Side-chain replacements in a minibinder against ureidoglycolate lyase

The target was ureidoglycolate lyase from Bacillota: MRTIKLEPLTVEAFAPFGSFTDVMNPSGPHLCGEFHTFYRDGARHFSDGQLPMGFSPLVVKNHGYRVDSVEYHTHSCEGIMPINDDAVLHVTPAGGAPDTTATKAFLVPKGTIVSLYPGVYHLTPLPRHEAELHALVVLPERAYANDFALVELDEESAFEIEV

The starting design was an 88-residue minibinder: NNNVEAAYVQYEYIRGKLGKNSDDPLFKELKSLHRQLKRVVRKYKRAVKRGAPEEEIDALADQMDDLQWQMEVVAFQIYRQMAEEAAQ

Predicted structure:
Amino acid sequence: MRTIKLEPLTVEAFAPFGSFTDVMNPSGPHLCGEFHTFYRDGARHFSDGQLPMGFSPLVVKNHGYRVDSVEYHTHSCEGIMPINDDAVLHVTPAGGAPDTTATKAFLVPKGTIVSLYPGVYHLTPLPRHEAELHALVVLPERAYANDFALVELDEESAFEIEV
Amino acid sequence: NNNVEAAYVQYEYIRGKLGKNSDDPLFKELKSLHRQLKRVVRKYKRAVKRGAPEEEIDALADQMDDLQWQMEVVAFQIYRQMAEEAAQ
Repeated sequence: MRTIKLEPLTVEAFAPFGSFTDVMNPSGPHLCGEFHTFYRDGARHFSDGQLPMGFSPLVVKNHGYRVDSVEYHTHSCEGIMPINDDAVLHVTPAGGAPDTTATKAFLVPKGTIVSLYPGVYHLTPLPRHEAELHALVVLPERAYANDFALVELDEESAFEIEV
Repeated sequence: NNNVEAAYVQYEYIRGKLGKNSDDPLFKELKSLHRQLKRVVRKYKRAVKRGAPEEEIDALADQMDDLQWQMEVVAFQIYRQMAEEAAQ
């Protein structure tokens, strides 16, 4: 079974998979008013549909870091923001069958929103330290029913994340 | 500029997936935008180095921002296309 090391979330490393922005310590282009600063478009979240965006709480129990399946969405990005803990998020390049020799695992700091491109393989984020991770997930309404694909990994492709 | 570096990394990734000589219309558009972005980045760097007026530097930064946004929009369509192929 392959082992993949957890790495810091950086713009260069994450760019093939999506975008992200730190809500608590934002940077980049911004607009200022007397009482606010608006950091515009730090992460991009695209959908090709007319459906409303759903903002869904997700609770994930700590159950280790073995990964034997991955999922993807075809018509939208997926937004994920850890709230109570840092999250371990694995991503595998879009296009074709999942090639887990190219998988990366990122530490997503709490309060950072990531947005994954369509086709990027992933799964629920995992808690880094706590017994449970609470995260906000952003997808078009009913994507869990209408735009969801799960791919089981064979033994050669399955992996474990070393944290 | 982190956004420009992200656009370059993403372009090289897509180029590798599709092949440098792909005739896919989306890839051709992405390739054209990538050339335009590189040109503006060079102009920006030269302007900064020679101490050009702030207005000139800001205008070039705006062009870079717009081009990398256009690249991201095209790249999104390429990712959607790849996801659809995987679903087949």

The site consisted mostly of target loops, bordered by the helical residues V11, E12, A15 and P16. Binder helix 1 lay against that border and reached the target's P93 to G95 loop. Binder helix 3 ran from the target's R40 and R44, across F46, Y117 and P118, to T74 and Y72. All structures here were predicted, and every judgment about binding was computed from them rather than measured.

Each mutant was made from, and compared with, the best design so far, called the incumbent. Replacements always refer to binder residues.

The first mutant was Y79→R/M82→K, in helix 3. Y79 had rested against target P16, A94, Y117 and V120 and hydrogen-bonded to the P16 backbone, while M82 had touched target G95. Computed binding went down sharply. No reliable bound arrangement emerged, so new contacts could not be assigned. Two positive charges probably suited this largely nonpolar patch poorly, though their effects could not be separated.

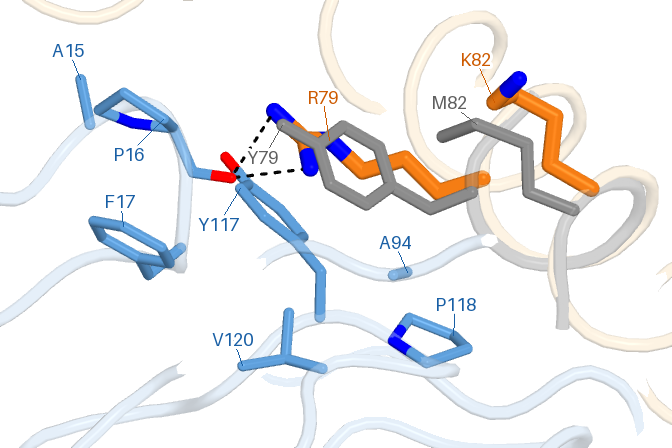
Y79→R/M82→K near target P16, A94, Y117 and V120, with old side chains in gray, new ones in orange and target residues in blue. In every panel, a dashed line is a polar contact in that particular model; some don't hold up in repeat predictions, and the text doesn't count them.

E5→I changed a helix 1 glutamate that had sat close to target E12. This mutant outperformed the starting design in silico and became the incumbent. The isoleucine only grazed target V11 and E12, so the gain more likely came from removing repulsion between two acids than from new packing.

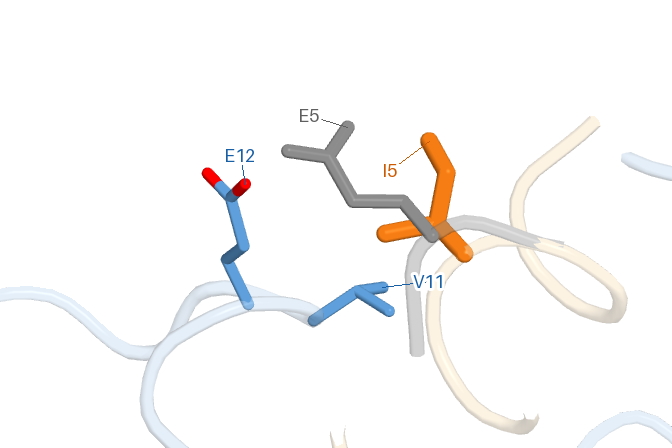
E5→I beside target V11 and E12.

In F76→R/A86→S, the phenylalanine had lain against target F46, C77 and Y117, and the alanine had just reached target Y72, G96 and Y121. The modelled interaction got much weaker. R76 kept only F46, while S86 hydrogen-bonded to target Y72, G95, G96 and Y121. Elsewhere, binder K17 and M82 lost their contacts with target G95. Lost aromatic packing probably outweighed the added hydrogen bonds, which often gain little because polar groups must give up water to form them.

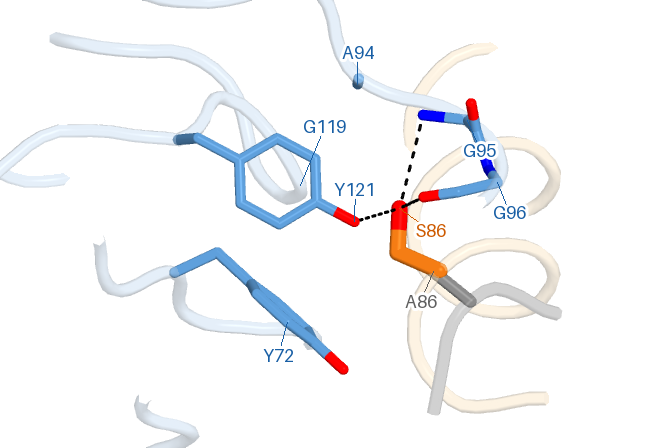
A86→S among target Y72, G95, G96 and Y121.

N3→W/F76→Q replaced an asparagine that had hydrogen-bonded to target R44, along with the same ring against target F46, C77 and Y117. The mutant underperformed the incumbent in silico. W3 lay against target S19, G42 and R44, Q76 touched only F46, and binder E72 lost its salt bridge to R44. Either the reduced packing at 76 or the disturbance around R44 could have been responsible.

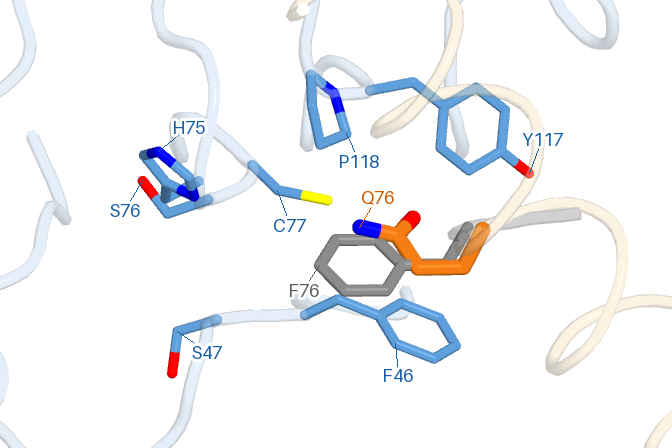
F76→Q near target F46, C77, Y117 and P118.

D65→Q/A83→K altered two distant points on helix 3. D65 had formed a salt bridge with target R40, and A83 had nestled against target T74 and P118. Computed binding dropped steeply, and the binder could not be placed with any certainty. Glutamine lacks the charge for that bridge, and lysine may have been too long for a space occupied by a methyl group, but neither was tested alone.

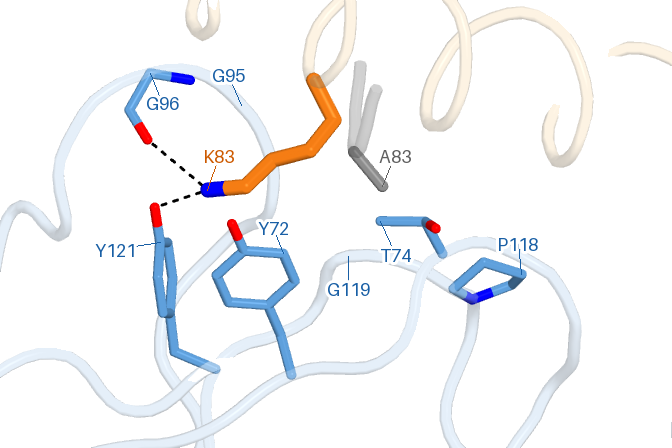
A83→K beside target T74 and P118.

N3→R/E84→A exchanged the asparagine bonded to target R44 and a glutamate that had touched target T74. The modelled interaction got stronger, and both replacements joined I5 in the incumbent. A84 made no lasting contact, and R3 sat near target R40 and R44, where like charges would ordinarily repel. The contacts did not explain this gain.

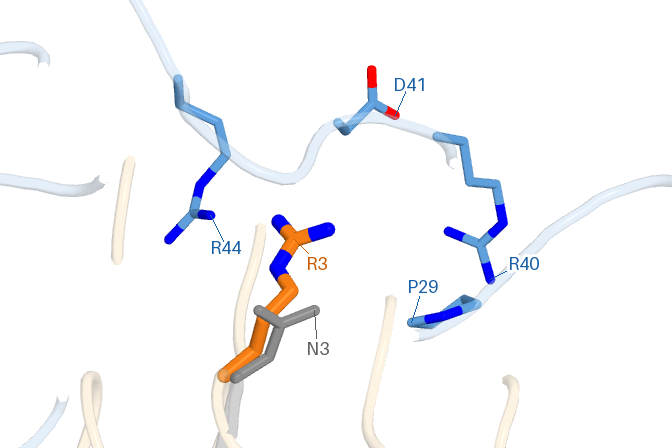
N3→R near target R40, D41 and R44.

Next came V9→I/R80→Y. V9 had touched target A15 and P16, while R80 had leaned on target P118 and formed a salt bridge with D48. This mutant underperformed in silico by a wide margin. I9 kept the valine's partners and added target E12, whereas Y80 shifted to target T74 and H75, hydrogen-bonding to the latter. Binder Y13 and A87 also lost hydrogen bonds. Removing the arginine was a plausible cause, although extra bulk at 9 may have displaced the helices.

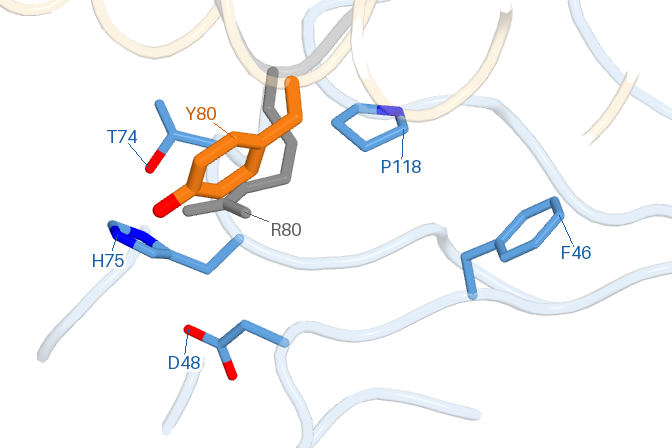
R80→Y among target D48, T74, H75 and P118.

R3→L/Y13→K lay wholly in helix 1. R3 had been near target R40 and R44, and Y13 had packed against target P16 and P93 while hydrogen-bonding to the A94 backbone. The modelled interaction weakened greatly, leaving no trustworthy complex to inspect. Aromatic rings pair well with proline rings, so lysine was probably a poor substitute at 13, though the leucine could have contributed.

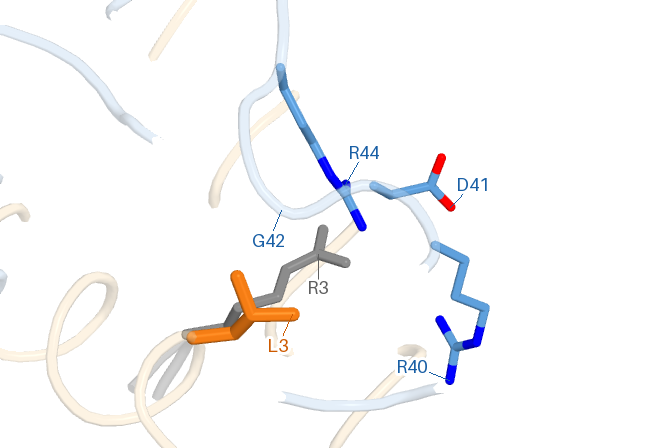
R3→L beside target R40, D41, G42 and R44.

F76→R/R80→W reversed the order of an aromatic and a basic residue along helix 3. F76 had contacted target F46, C77 and Y117, and R80 had contacted target D48 and P118. Computed binding fell far below the incumbent's. W80 spread over target F46, S47, D48 and P118, but R76 again reached only F46, and binder Q10, Y13 and K17 all lost contacts. A ring one helical turn away apparently could not stand in for the ring at 76.

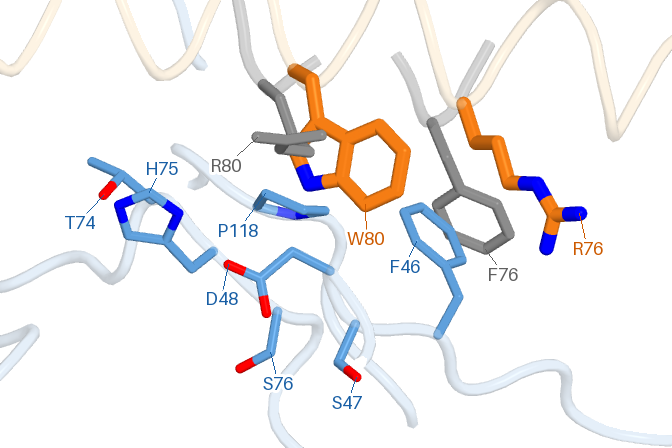
F76→R/R80→W near target F46, S47, D48 and P118.

Y13→R/R80→Q replaced the tyrosine on target P16 and P93 and the arginine paired with target D48. In silico, it underperformed heavily. R13 still touched both prolines but lacked the hydrogen bond to target A94, and Q80 retained only target P118. Loss of the flat ring, of the charge at 80, or of both probably accounted for the drop. Touching the same neighbours need not mean fitting them equally well.

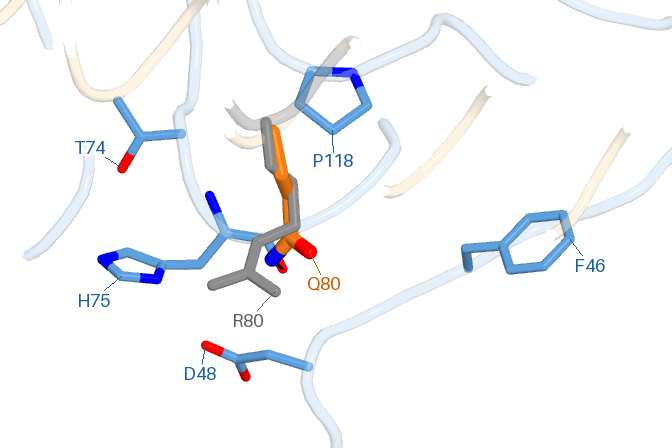
R80→Q near target D48, H75 and P118.

Y13→F/V73→K removed the hydroxyl from that tyrosine, which had bonded to the target's A94 backbone, and changed a valine with no consistent target contact. Computed binding went up, making this mutant the incumbent. F13 stayed on target P16 and P93 without the hydrogen bond, K73 brushed target F46, and binder E72 gained packing against F46. The bond was evidently dispensable here when the ring remained, but the improvement could not be assigned to either replacement alone.

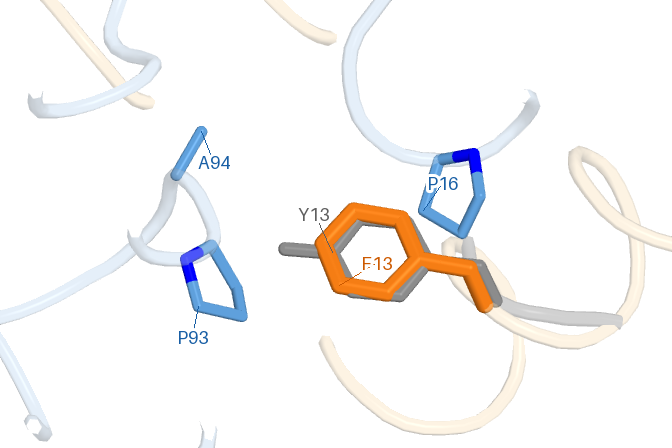
Y13→F against target P16, P93 and A94.

R3→K kept the positive charge of a residue that had sat near target R40 and now also leaned on R44. Computed binding was essentially unchanged, and the incumbent kept its arginine. K3 touched target D41 and R44 and hydrogen-bonded to the D41 backbone, while binder D65 lost its salt bridge to R40. Either basic residue seemed acceptable, and that bridge may have been minor or compensated for.

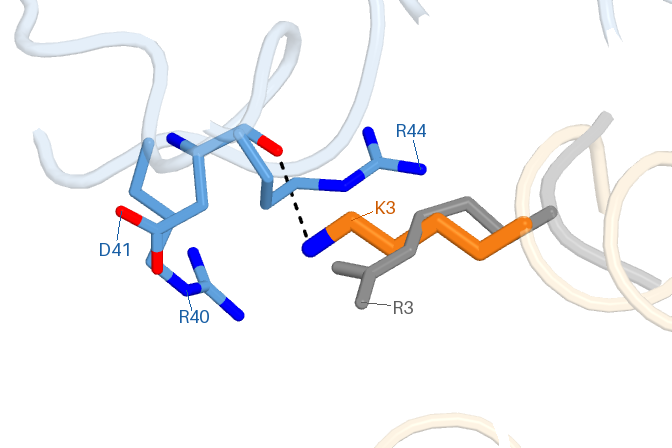
R3→K beside target R40, D41 and R44.

E72→D/F76→S shortened two side chains. Binder E72 had touched target F46 and formed a salt bridge with R44, and binder F76 by now lay against target F46, S47, S76, Y117 and P118. The modelled interaction became far weaker. The aspartate preserved the salt bridge but not the packing, and the new serine reached only F46. The likely cost was lost coverage of the surface around F46, which charge pairing alone did not make up for.

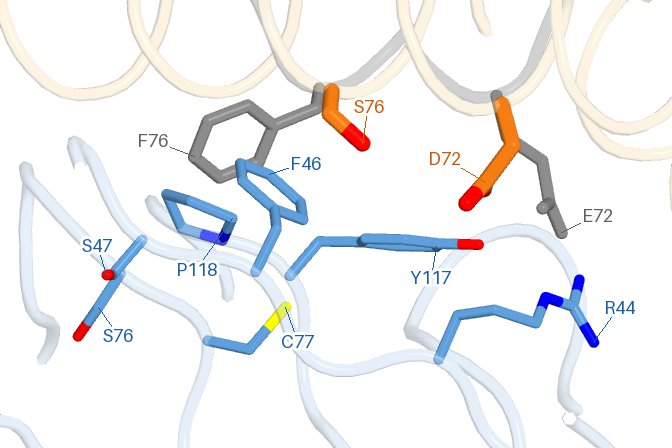
E72→D/F76→S near target R44, F46, Y117 and P118.

I5→S/F76→M changed the isoleucine resting on target E12 and the ring spanning the target's F46 to P118 patch. Computed binding went down. S5 still touched E12, and M76 kept target F46, Y117 and P118 but not S47 or S76. A flexible nonpolar chain seemed only a partial substitute for a ring, although the serine at 5 may have shared the cost.

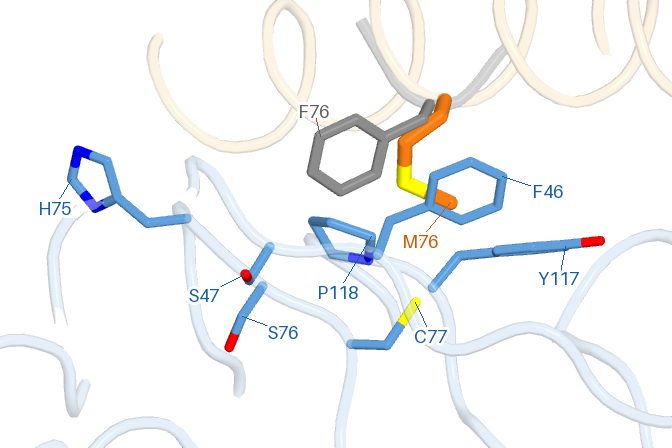
F76→M among target F46, S47, Y117 and P118.

In Q10→L/A86→Q, Q10 had lain against target Y117, and A86 had come to touch target Y72, with a backbone hydrogen bond to it. The mutant outperformed the incumbent in silico and took its place. L10 stayed on Y117. Q86 kept the Y72 contacts, extended over target G95, G96, G119 and Y121, and hydrogen-bonded to Y121 and the backbones of G95 and G119. Glycines leave backbone groups accessible to a long amide, and leucine suits an aromatic neighbour, so either replacement could have helped.

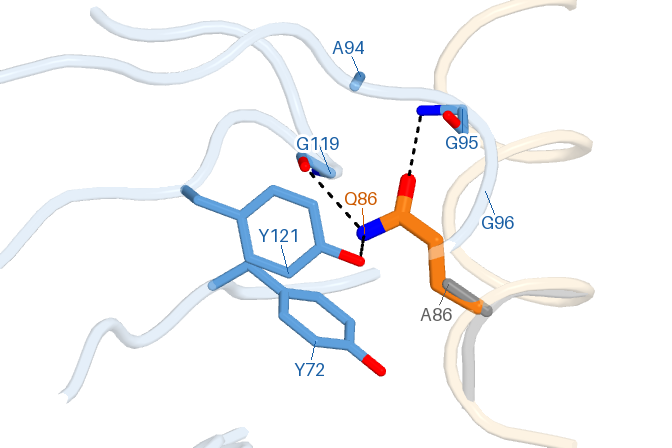
A86→Q among target Y72, G95, G119 and Y121.

F76→Y added a hydroxyl to the ring that touched target F46, S47, S76 and P118. The modelled interaction held about level, so phenylalanine stayed. Y76 packed against F46, S47 and P118 and hydrogen-bonded to the target backbone at S47, D48 and H75. The ring probably supplied what mattered, with the new bonds roughly repaying the cost of taking the hydroxyl out of water.

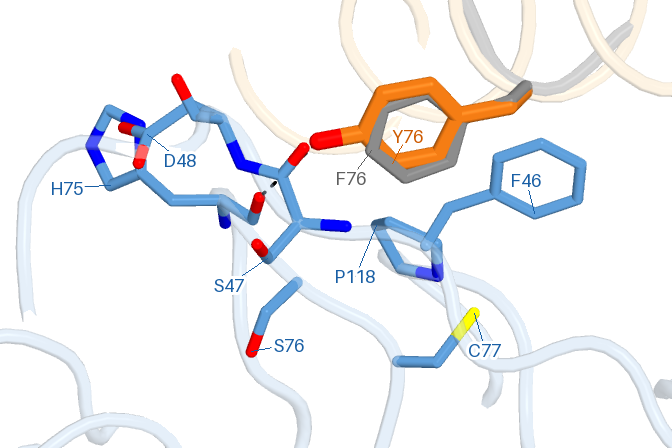
F76→Y near target F46, S47, D48 and H75.

The best design overall carried N3→R/E5→I/Q10→L/Y13→F/V73→K/E84→A/A86→Q. It far outperformed the start in silico, and its interface was predicted with confidence.

Its sequence was: NNRVIAAYVLYEFIRGKLGKNSDDPLFKELKSLHRQLKRVVRKYKRAVKRGAPEEEIDALADQMDDLQWQMEKVAFQIYRQMAAEQAQ

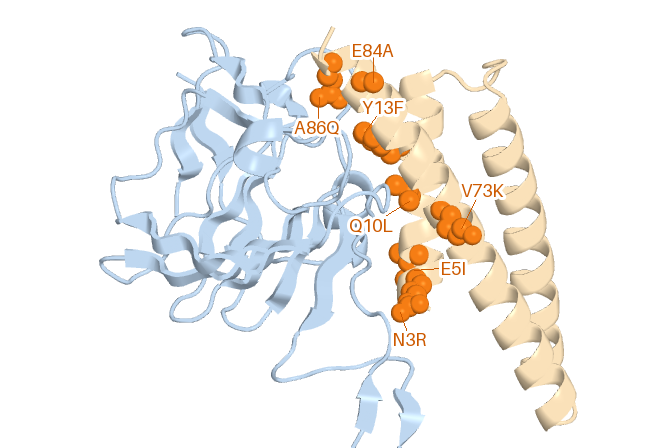
The final complex, with the target in pale blue, the binder in pale orange and side chains that differ from the start as orange spheres.

Taken together, the predictions favored aromatic rings at two binder positions: phenylalanine or tyrosine at 76, against target F46 and P118, and the same kind of ring at 13, against target P16 and P93. They also favored keeping binder Y79 and M82 by the target's A94 loop, R80 near target H75 and P118, and a small A83 beside target T74, although that evidence came from paired replacements. Binder D65 and E72 remained as acidic partners for target R40 and R44, with the glutamate also long enough to reach F46.

Around this core, the predictions favored an uncharged residue, isoleucine, at binder position 5 opposite target E12. Leucine at 10 on target Y117 and glutamine at 86 among the target's glycines were favored as a pair, and position 3 accepted arginine or lysine. The choices to avoid, judging by computed binding, were an acid facing target E12, a nonaromatic residue at binder position 76, and positive charges at binder positions 13, 79, 82 and 83. Added hydrogen bonds alone were no assurance of a stronger modelled interaction.